# Side-chain swaps in a nanobody against SPH13

The target, S-protein homolog 13 (SPH13) from Arabidopsis thaliana: GRLELKNEISGVASVRKAKLAVRCWSNEDDLGWNMLKPKQSRIWKFTTMNMWPFQKTEFRCQFRSGFGTTNEDVVTVFSVKDGFRKQCGVGGDECFWVAKRDGFYLRRIVKDGGGDSRKKYVDVLKSKWVWKW

The starting nanobody: QVQLQESGGGLVQAGGSLRLSCAASGFTFDEWIMGWYRQAPGKEREFVAAISSKDITYYADSVKGRFTISRDNAKNTVYLQMNSLKPEDTAVYYCATYDFDYEDFEYKFDHWGQGTQVTVSS

Folding the sequences together gives this model.
């Protein structure tokens, strides 16, 4: 499987406001806090194993942007559950998330249409950035 | 480099009103949250109100309905209108910025003004 988180926050006066802090973990690994600069991605490649009988492949993250956090503090960004995998697009083994100035988006690859476009995607808003006190 | 200058404090009778101002300078020209805190003698600093650059406002329960935070983006100034003042509102009021600290990975109020004294007599 493959998980990508990309920081596309832009349209800001200061680079500081365009940074994104992320902390992601699975059942086996806690990767700690990492900073993504503008246009930077973090990519995880993993085997979606048959986690028999007690483990599930699931990645959860926390986000901290210059514009706030996601509405729910902990966001599931990958799961082997069929309901989740269908959201990520064809095959369901790869998920792509994008942070923008206004919020956090799931990038879904859609089928190639006619014409000269090779790949098309749609960004689906999952959470606006919010301030919590 | 960030500078915050509070003004408008003073002595007022209970039931009265006061308007505080905070002039800000030295910012790197991003969208900033500005806030007001207060500290009474012998007590810890207490959140009062905050406002985003998009005028979304937040208030402590103790001041809701009596205090109004606002901002003038052209003047880079934040205001706190305080109505129906009570003796327990007596404190030094501080203006502060609120932003993410990428070294500690925490949101903090990290730039503070010098404070302005508000005294409410009974």
């Amino acid at each position: 499987g493959r998980l990508e988180l990309k920081n596309e926050i832009s349209g800001v006066a200061s680079v500081r406001k365009a940074k994104l802090a992320v902390r992601c973990w699975s059942n086996e690994d806690d990767l700690g806090w990492n900073m993504l600069k503008p246009k930077q991605s973090r990519i995880w490649k993993f085997t979606t194993m048959n986690m028999w009988p007690f483990q599930k492949t699931e990645f959860r993250c926390q986000f901290r942007s210059g514009f706030g956090t996601t509405n729910e503090d902990v966001v599931t960004v990958f799961s082997v559950k069929d309901g989740f995998r269908k959201q990520c697009g064809v095959g369901g083994d790869e998920c792509f998330w994008v942070a923008k100035r206004d919020g956090f988006y799931l990038r879904r690859i859609v089928k190639d249409g006619g014409g000269d476009s090779r790949k098309k995607y749609v960004d689906v808003l999952k959470s606006k950035w919010v301030w919590k006190w | 480099q960030v500078q915050l200058q509070e003004s408008g404090g003073g002595l007022v009778q209970a039931g009265g009103s006061l308007r505080l101002s905070c002039a800000a300078s030295g910012f790197t020209f991003d969208e900033w949250i500005m806030g007001w805190y207060r500290q009474a003698p012998g007590k810890e600093r207490e959140f009062v109100a905050a406002i985003s650059s998009k005028d979304i406002t937040y208030y402590a329960d103790s001041v809701k309905g009596r205090f109004t935070i606002s901002r003038d983006n052209a003047k880079n100034t934040v205001y706190l209108q305080m109505n129906s003042l009570k003796p327990e509102d007596t404190a030094v009021y501080y203006c502060a910025t609120y932003d993410f600290d990428y070294e500690d990975f925490e949101y903090k109020f990290d730039h503070w003004g010098q404070g302005t004294q508000v005294t409410v007599s009974s």

Numbering runs sequentially along each chain, without an antibody scheme. All structures were computed rather than measured, so every effect on binding is a prediction.

The site combined loop tryptophans W131 and W133, a patch around A21, W33 and M35, the R64–T69 stretch, and basic R16, K17 and R101. The nanobody's CDR3 spanned most of it, with help from CDR1, CDR2 and framework F47.

1. Y98→I/F105→W, both in CDR3, gave a far better predicted binder. I98 kept the tyrosine's contacts with target W131 and W133, while the larger ring at 105 extended from target A21 and W33 to N34 and M35. That wider coverage may have helped, although neither swap was tested alone. Both were carried forward.

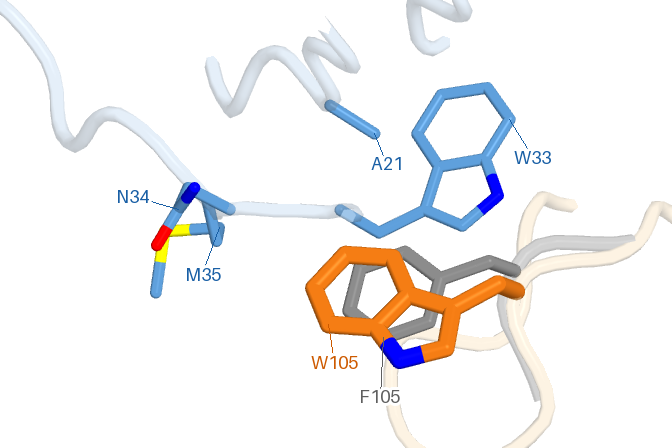
F105→W beside target A21, W33, N34 and M35, with the old side chain gray, the new one orange and target residues blue. Throughout, dashed lines are the polar contacts of just the one model drawn; the discussion ignores those that don't recur across predictions.

2. Y58→L/I98→Y ranked far worse than design 1. CDR2's Y58 and CDR3's I98 had both rested against target W131 and W133. The variant could not be placed reliably, so disruption of that packing is only an inference.

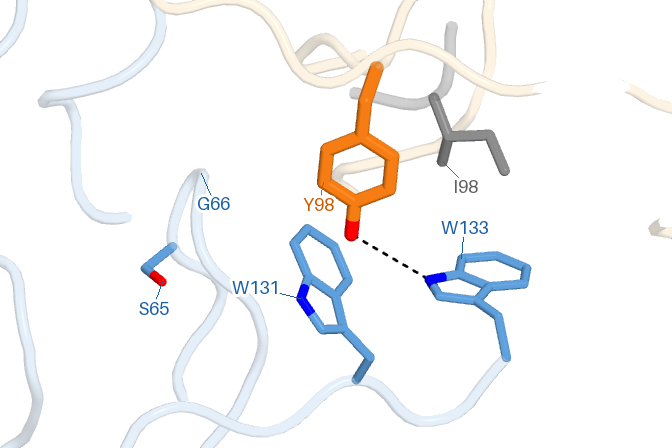
I98→Y with target S65, G66, W131 and W133.

3. K108→F, in CDR3, was probably a poorer predicted binder than design 1. The lysine had grazed target W133, and the phenylalanine only brushed R16. Elsewhere, binder Y102 reached target L20, but binder E31 lost its salt bridge to R101 and binder Y58 left W133, which may have outweighed the gain.

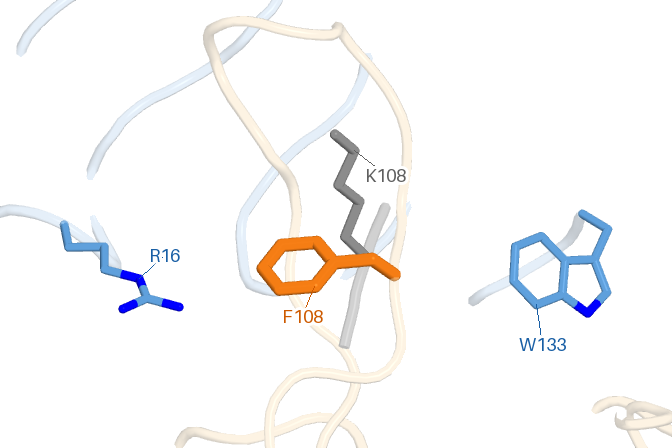
K108→F with target R16 and W133.

4. K54→I, in CDR2, ranked about level with design 1 and was not kept. The lysine had made no lasting contact, and isoleucine merely skimmed target W129. Changes nearby may have cancelled out: binder Y58 gained hydrogen bonds to the target backbone, for example, but stopped packing against W133.

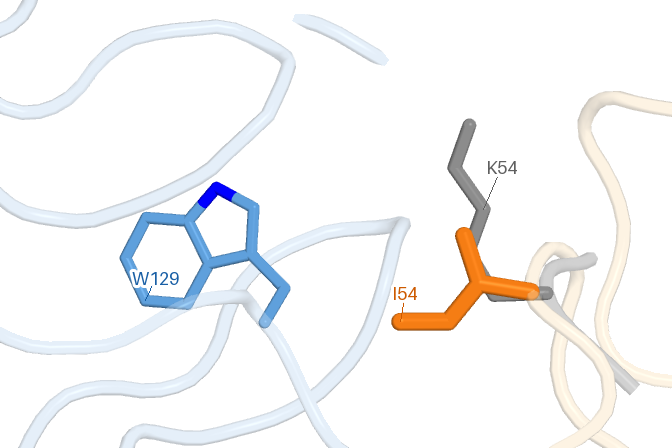
K54→I with target W129.

5. Y58→M/I98→Y was expected to be a far weaker binder than design 1. No dependable binding arrangement emerged. Like leucine, flexible methionine may be a poor substitute for a flat ring against target W131 and W133, but the accompanying swap at 98 could also have been responsible.

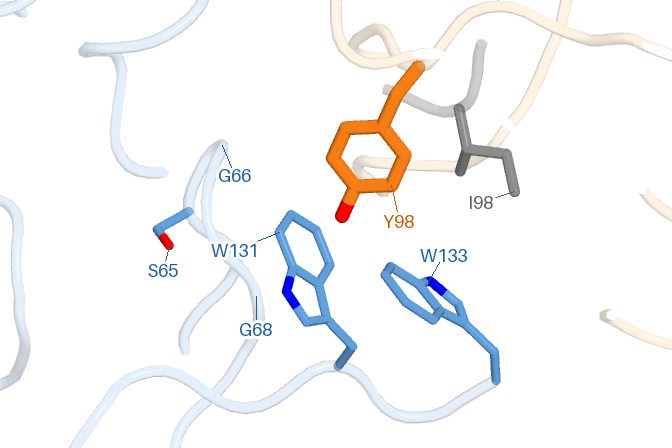
I98→Y with target S65, G66, G68, W131 and W133.

6. K54→Q was predicted to improve binding over design 1 and became the best design so far. Where lysine had found no steady partner, glutamine lay against target D102 and hydrogen-bonded to its backbone. Since isoleucine had brought no benefit, the gain plausibly came from the neutral, polar amide rather than from simply removing a charge.

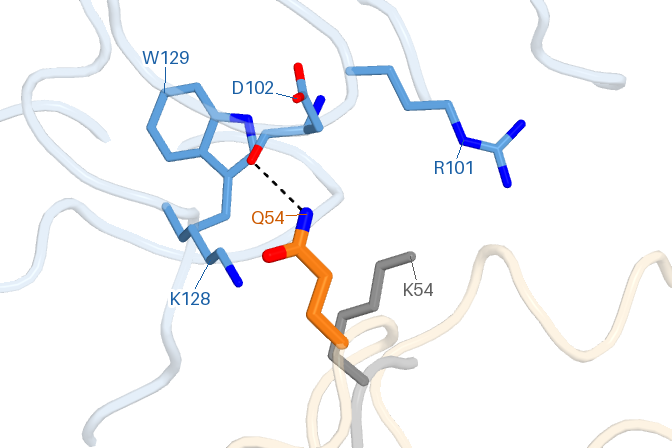
K54→Q with target R101, D102, K128 and W129.

7. S53→Y, in CDR2, ranked worse than design 6. Serine had scarcely reached target F67, whereas tyrosine packed against it and hydrogen-bonded to its backbone. However, binder E31, I33 and F47 lost contact with target A13, F67 and W131, respectively. The bulky ring may have won its local contacts at the expense of the wider fit.

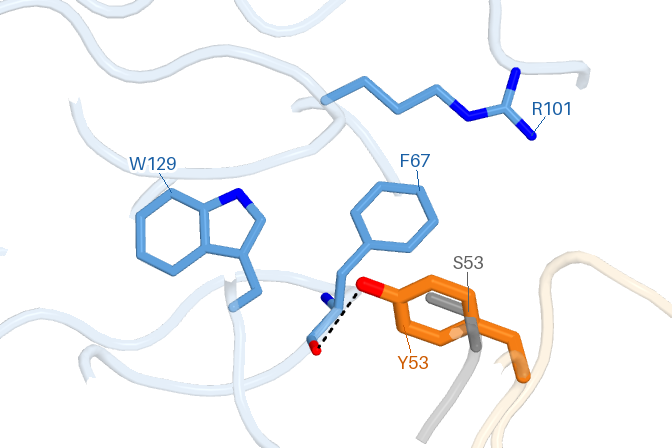
S53→Y with target F67, R101 and W129.

8. Y58→W/W105→Y made a poorer predicted binder than design 6. W58 retained target W131 and W133 but lost K132, and Y105 retained A21 and W33 but lost N34 and M35. Contacts elsewhere shifted in both directions. Both positions stayed aromatic, suggesting that ring size and shape mattered for at least one.

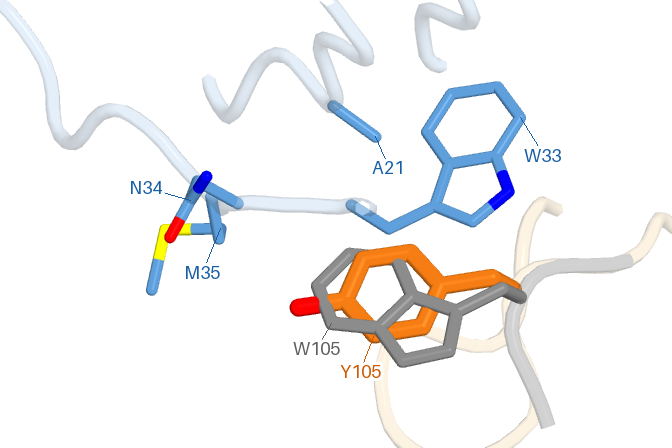
W105→Y with target A21, W33, N34 and M35.

9. S53→T/Y102→F was expected to be a stronger binder than design 6, and both swaps were kept. Threonine, just a methyl group larger than serine, settled against target F67. In CDR3, F102 gave up the tyrosine's hydrogen bond to the backbone of target K19, but added L20 to its packing against K19, A21 and M35. Closer nonpolar contact at either position could explain the gain.

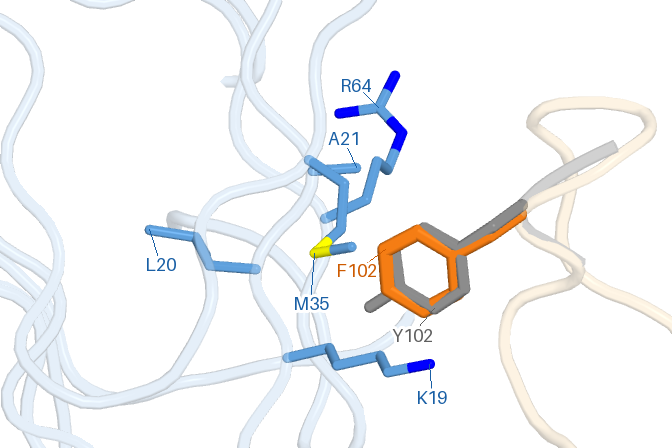
Y102→F with target K19, L20, A21, M35 and R64.

10. Q54→M was predicted to impair binding relative to design 9. Methionine still touched target D102, but the backbone hydrogen bond and the contact with target K128 disappeared. The two side chains are similar in size, which strengthened the case that glutamine's amide mattered.

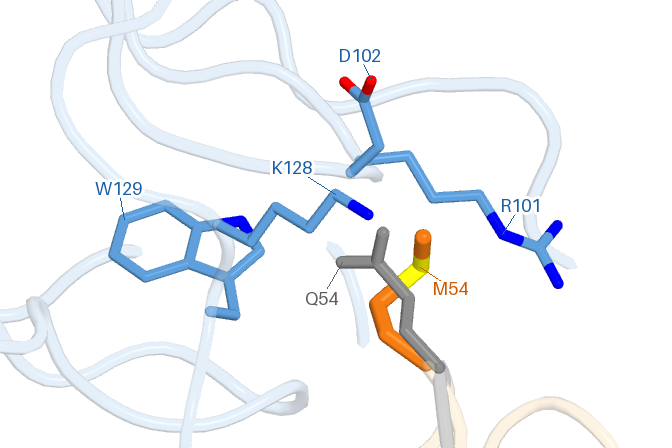
Q54→M with target R101, D102, K128 and W129.

11. W32→Y/I56→H left predicted binding about unchanged, so design 9 remained the best design so far. In CDR1, the smaller Y32 kept target K17 but lost R16, while CDR2's H56 kept target V130 but lost K128. Those contacts may have been dispensable, or offset by new packing between binder D99 and target R16.

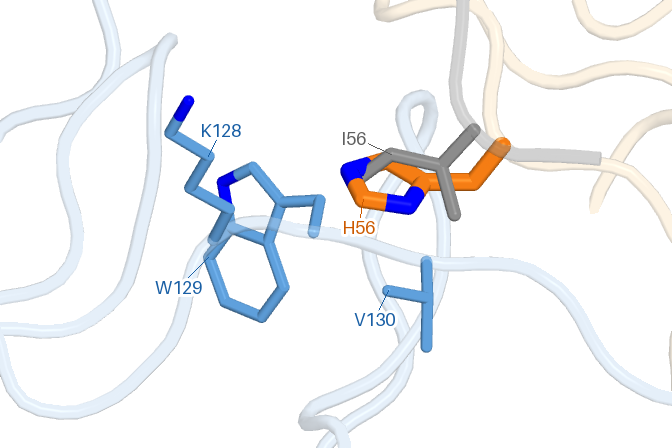
I56→H with target K128, W129 and V130.

12. D99→W/W105→F, both in CDR3, ranked far worse than design 9. Aspartate had formed salt bridges with target R16 and K17, whereas uncharged tryptophan only leaned on R16. The smaller F105 also fell short of target N34. Lost charge pairing is a plausible cause, though its effect could not be separated from that of the smaller ring.

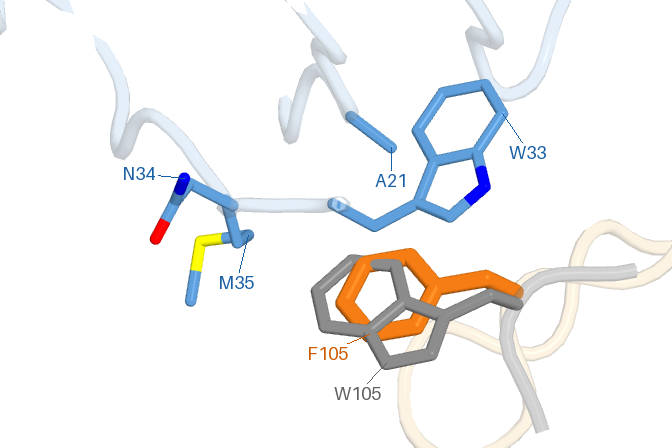
W105→F with target A21, W33, N34 and M35.

13. E31→K/F102→L produced a far poorer predicted binder than design 9. CDR1's E31 had contacted target V12, A13 and K17 and formed a salt bridge with R101, while binder F102 had covered the patch around A21. The variant's position on the target was too uncertain to assign contacts. Lysine may have repelled R101, and leucine may have covered the patch less well.

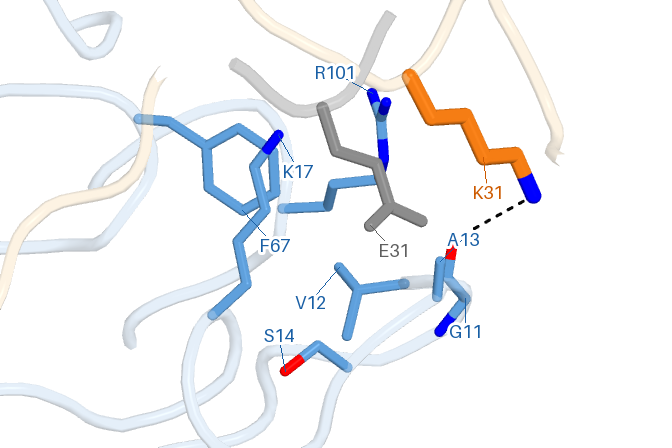
E31→K with target V12, A13, K17, F67 and R101.

14. F109→I, in CDR3, ranked about the same as design 9 and was not adopted. Phenylalanine had packed against target W133, while isoleucine made no consistent contact. The ring's contribution was apparently small, perhaps because binder F47 and Y58 also covered W133.

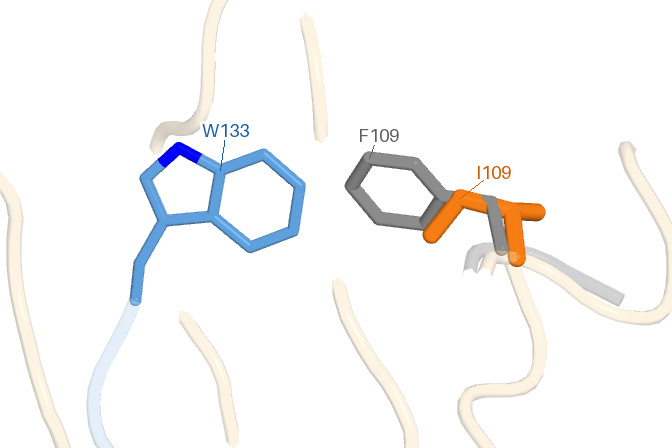
F109→I with target W133.

Design 9 was the best overall. Carrying S53→T/K54→Q/Y98→I/Y102→F/F105→W, it ranked far better than the start and had a confidently modelled interface.

Its sequence: QVQLQESGGGLVQAGGSLRLSCAASGFTFDEWIMGWYRQAPGKEREFVAAISTQDITYYADSVKGRFTISRDNAKNTVYLQMNSLKPEDTAVYYCATIDFDFEDWEYKFDHWGQGTQVTVSS

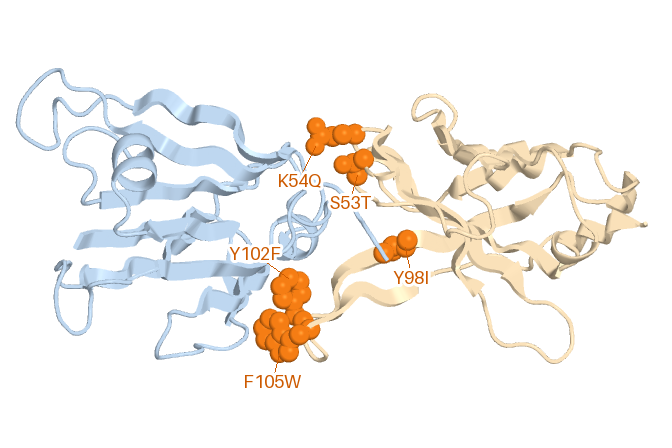
The final complex, with the target pale blue, the binder pale orange and side chains that differ from the start as orange spheres.

Against SPH13, the predictions favored nonpolar and aromatic coverage of two patches. Binder I33, F47, Y58 and I98 gathered around target W131 and W133, while binder F100, F102 and W105 covered the surface around A21. Binder Y107, never varied, lay along the target's R64–T69 stretch. The preferences for tyrosine at 58, isoleucine at 98, phenylalanine at 102 and tryptophan at 105 all rest on paired swaps.

Around those patches, the favored design had acidic side chains at 31 and 99 facing the target's basic residues, a small side chain at 53 beside target F67, and glutamine at 54 reaching the backbone of target D102. Binder positions 32, 56 and 109 tolerated the swaps tried. The predictions argued against tyrosine at 53, a nonpolar replacement for Q54 and probably phenylalanine at 108, and most strongly against the combinations that removed either acid or traded the ring at 58 for one at 98.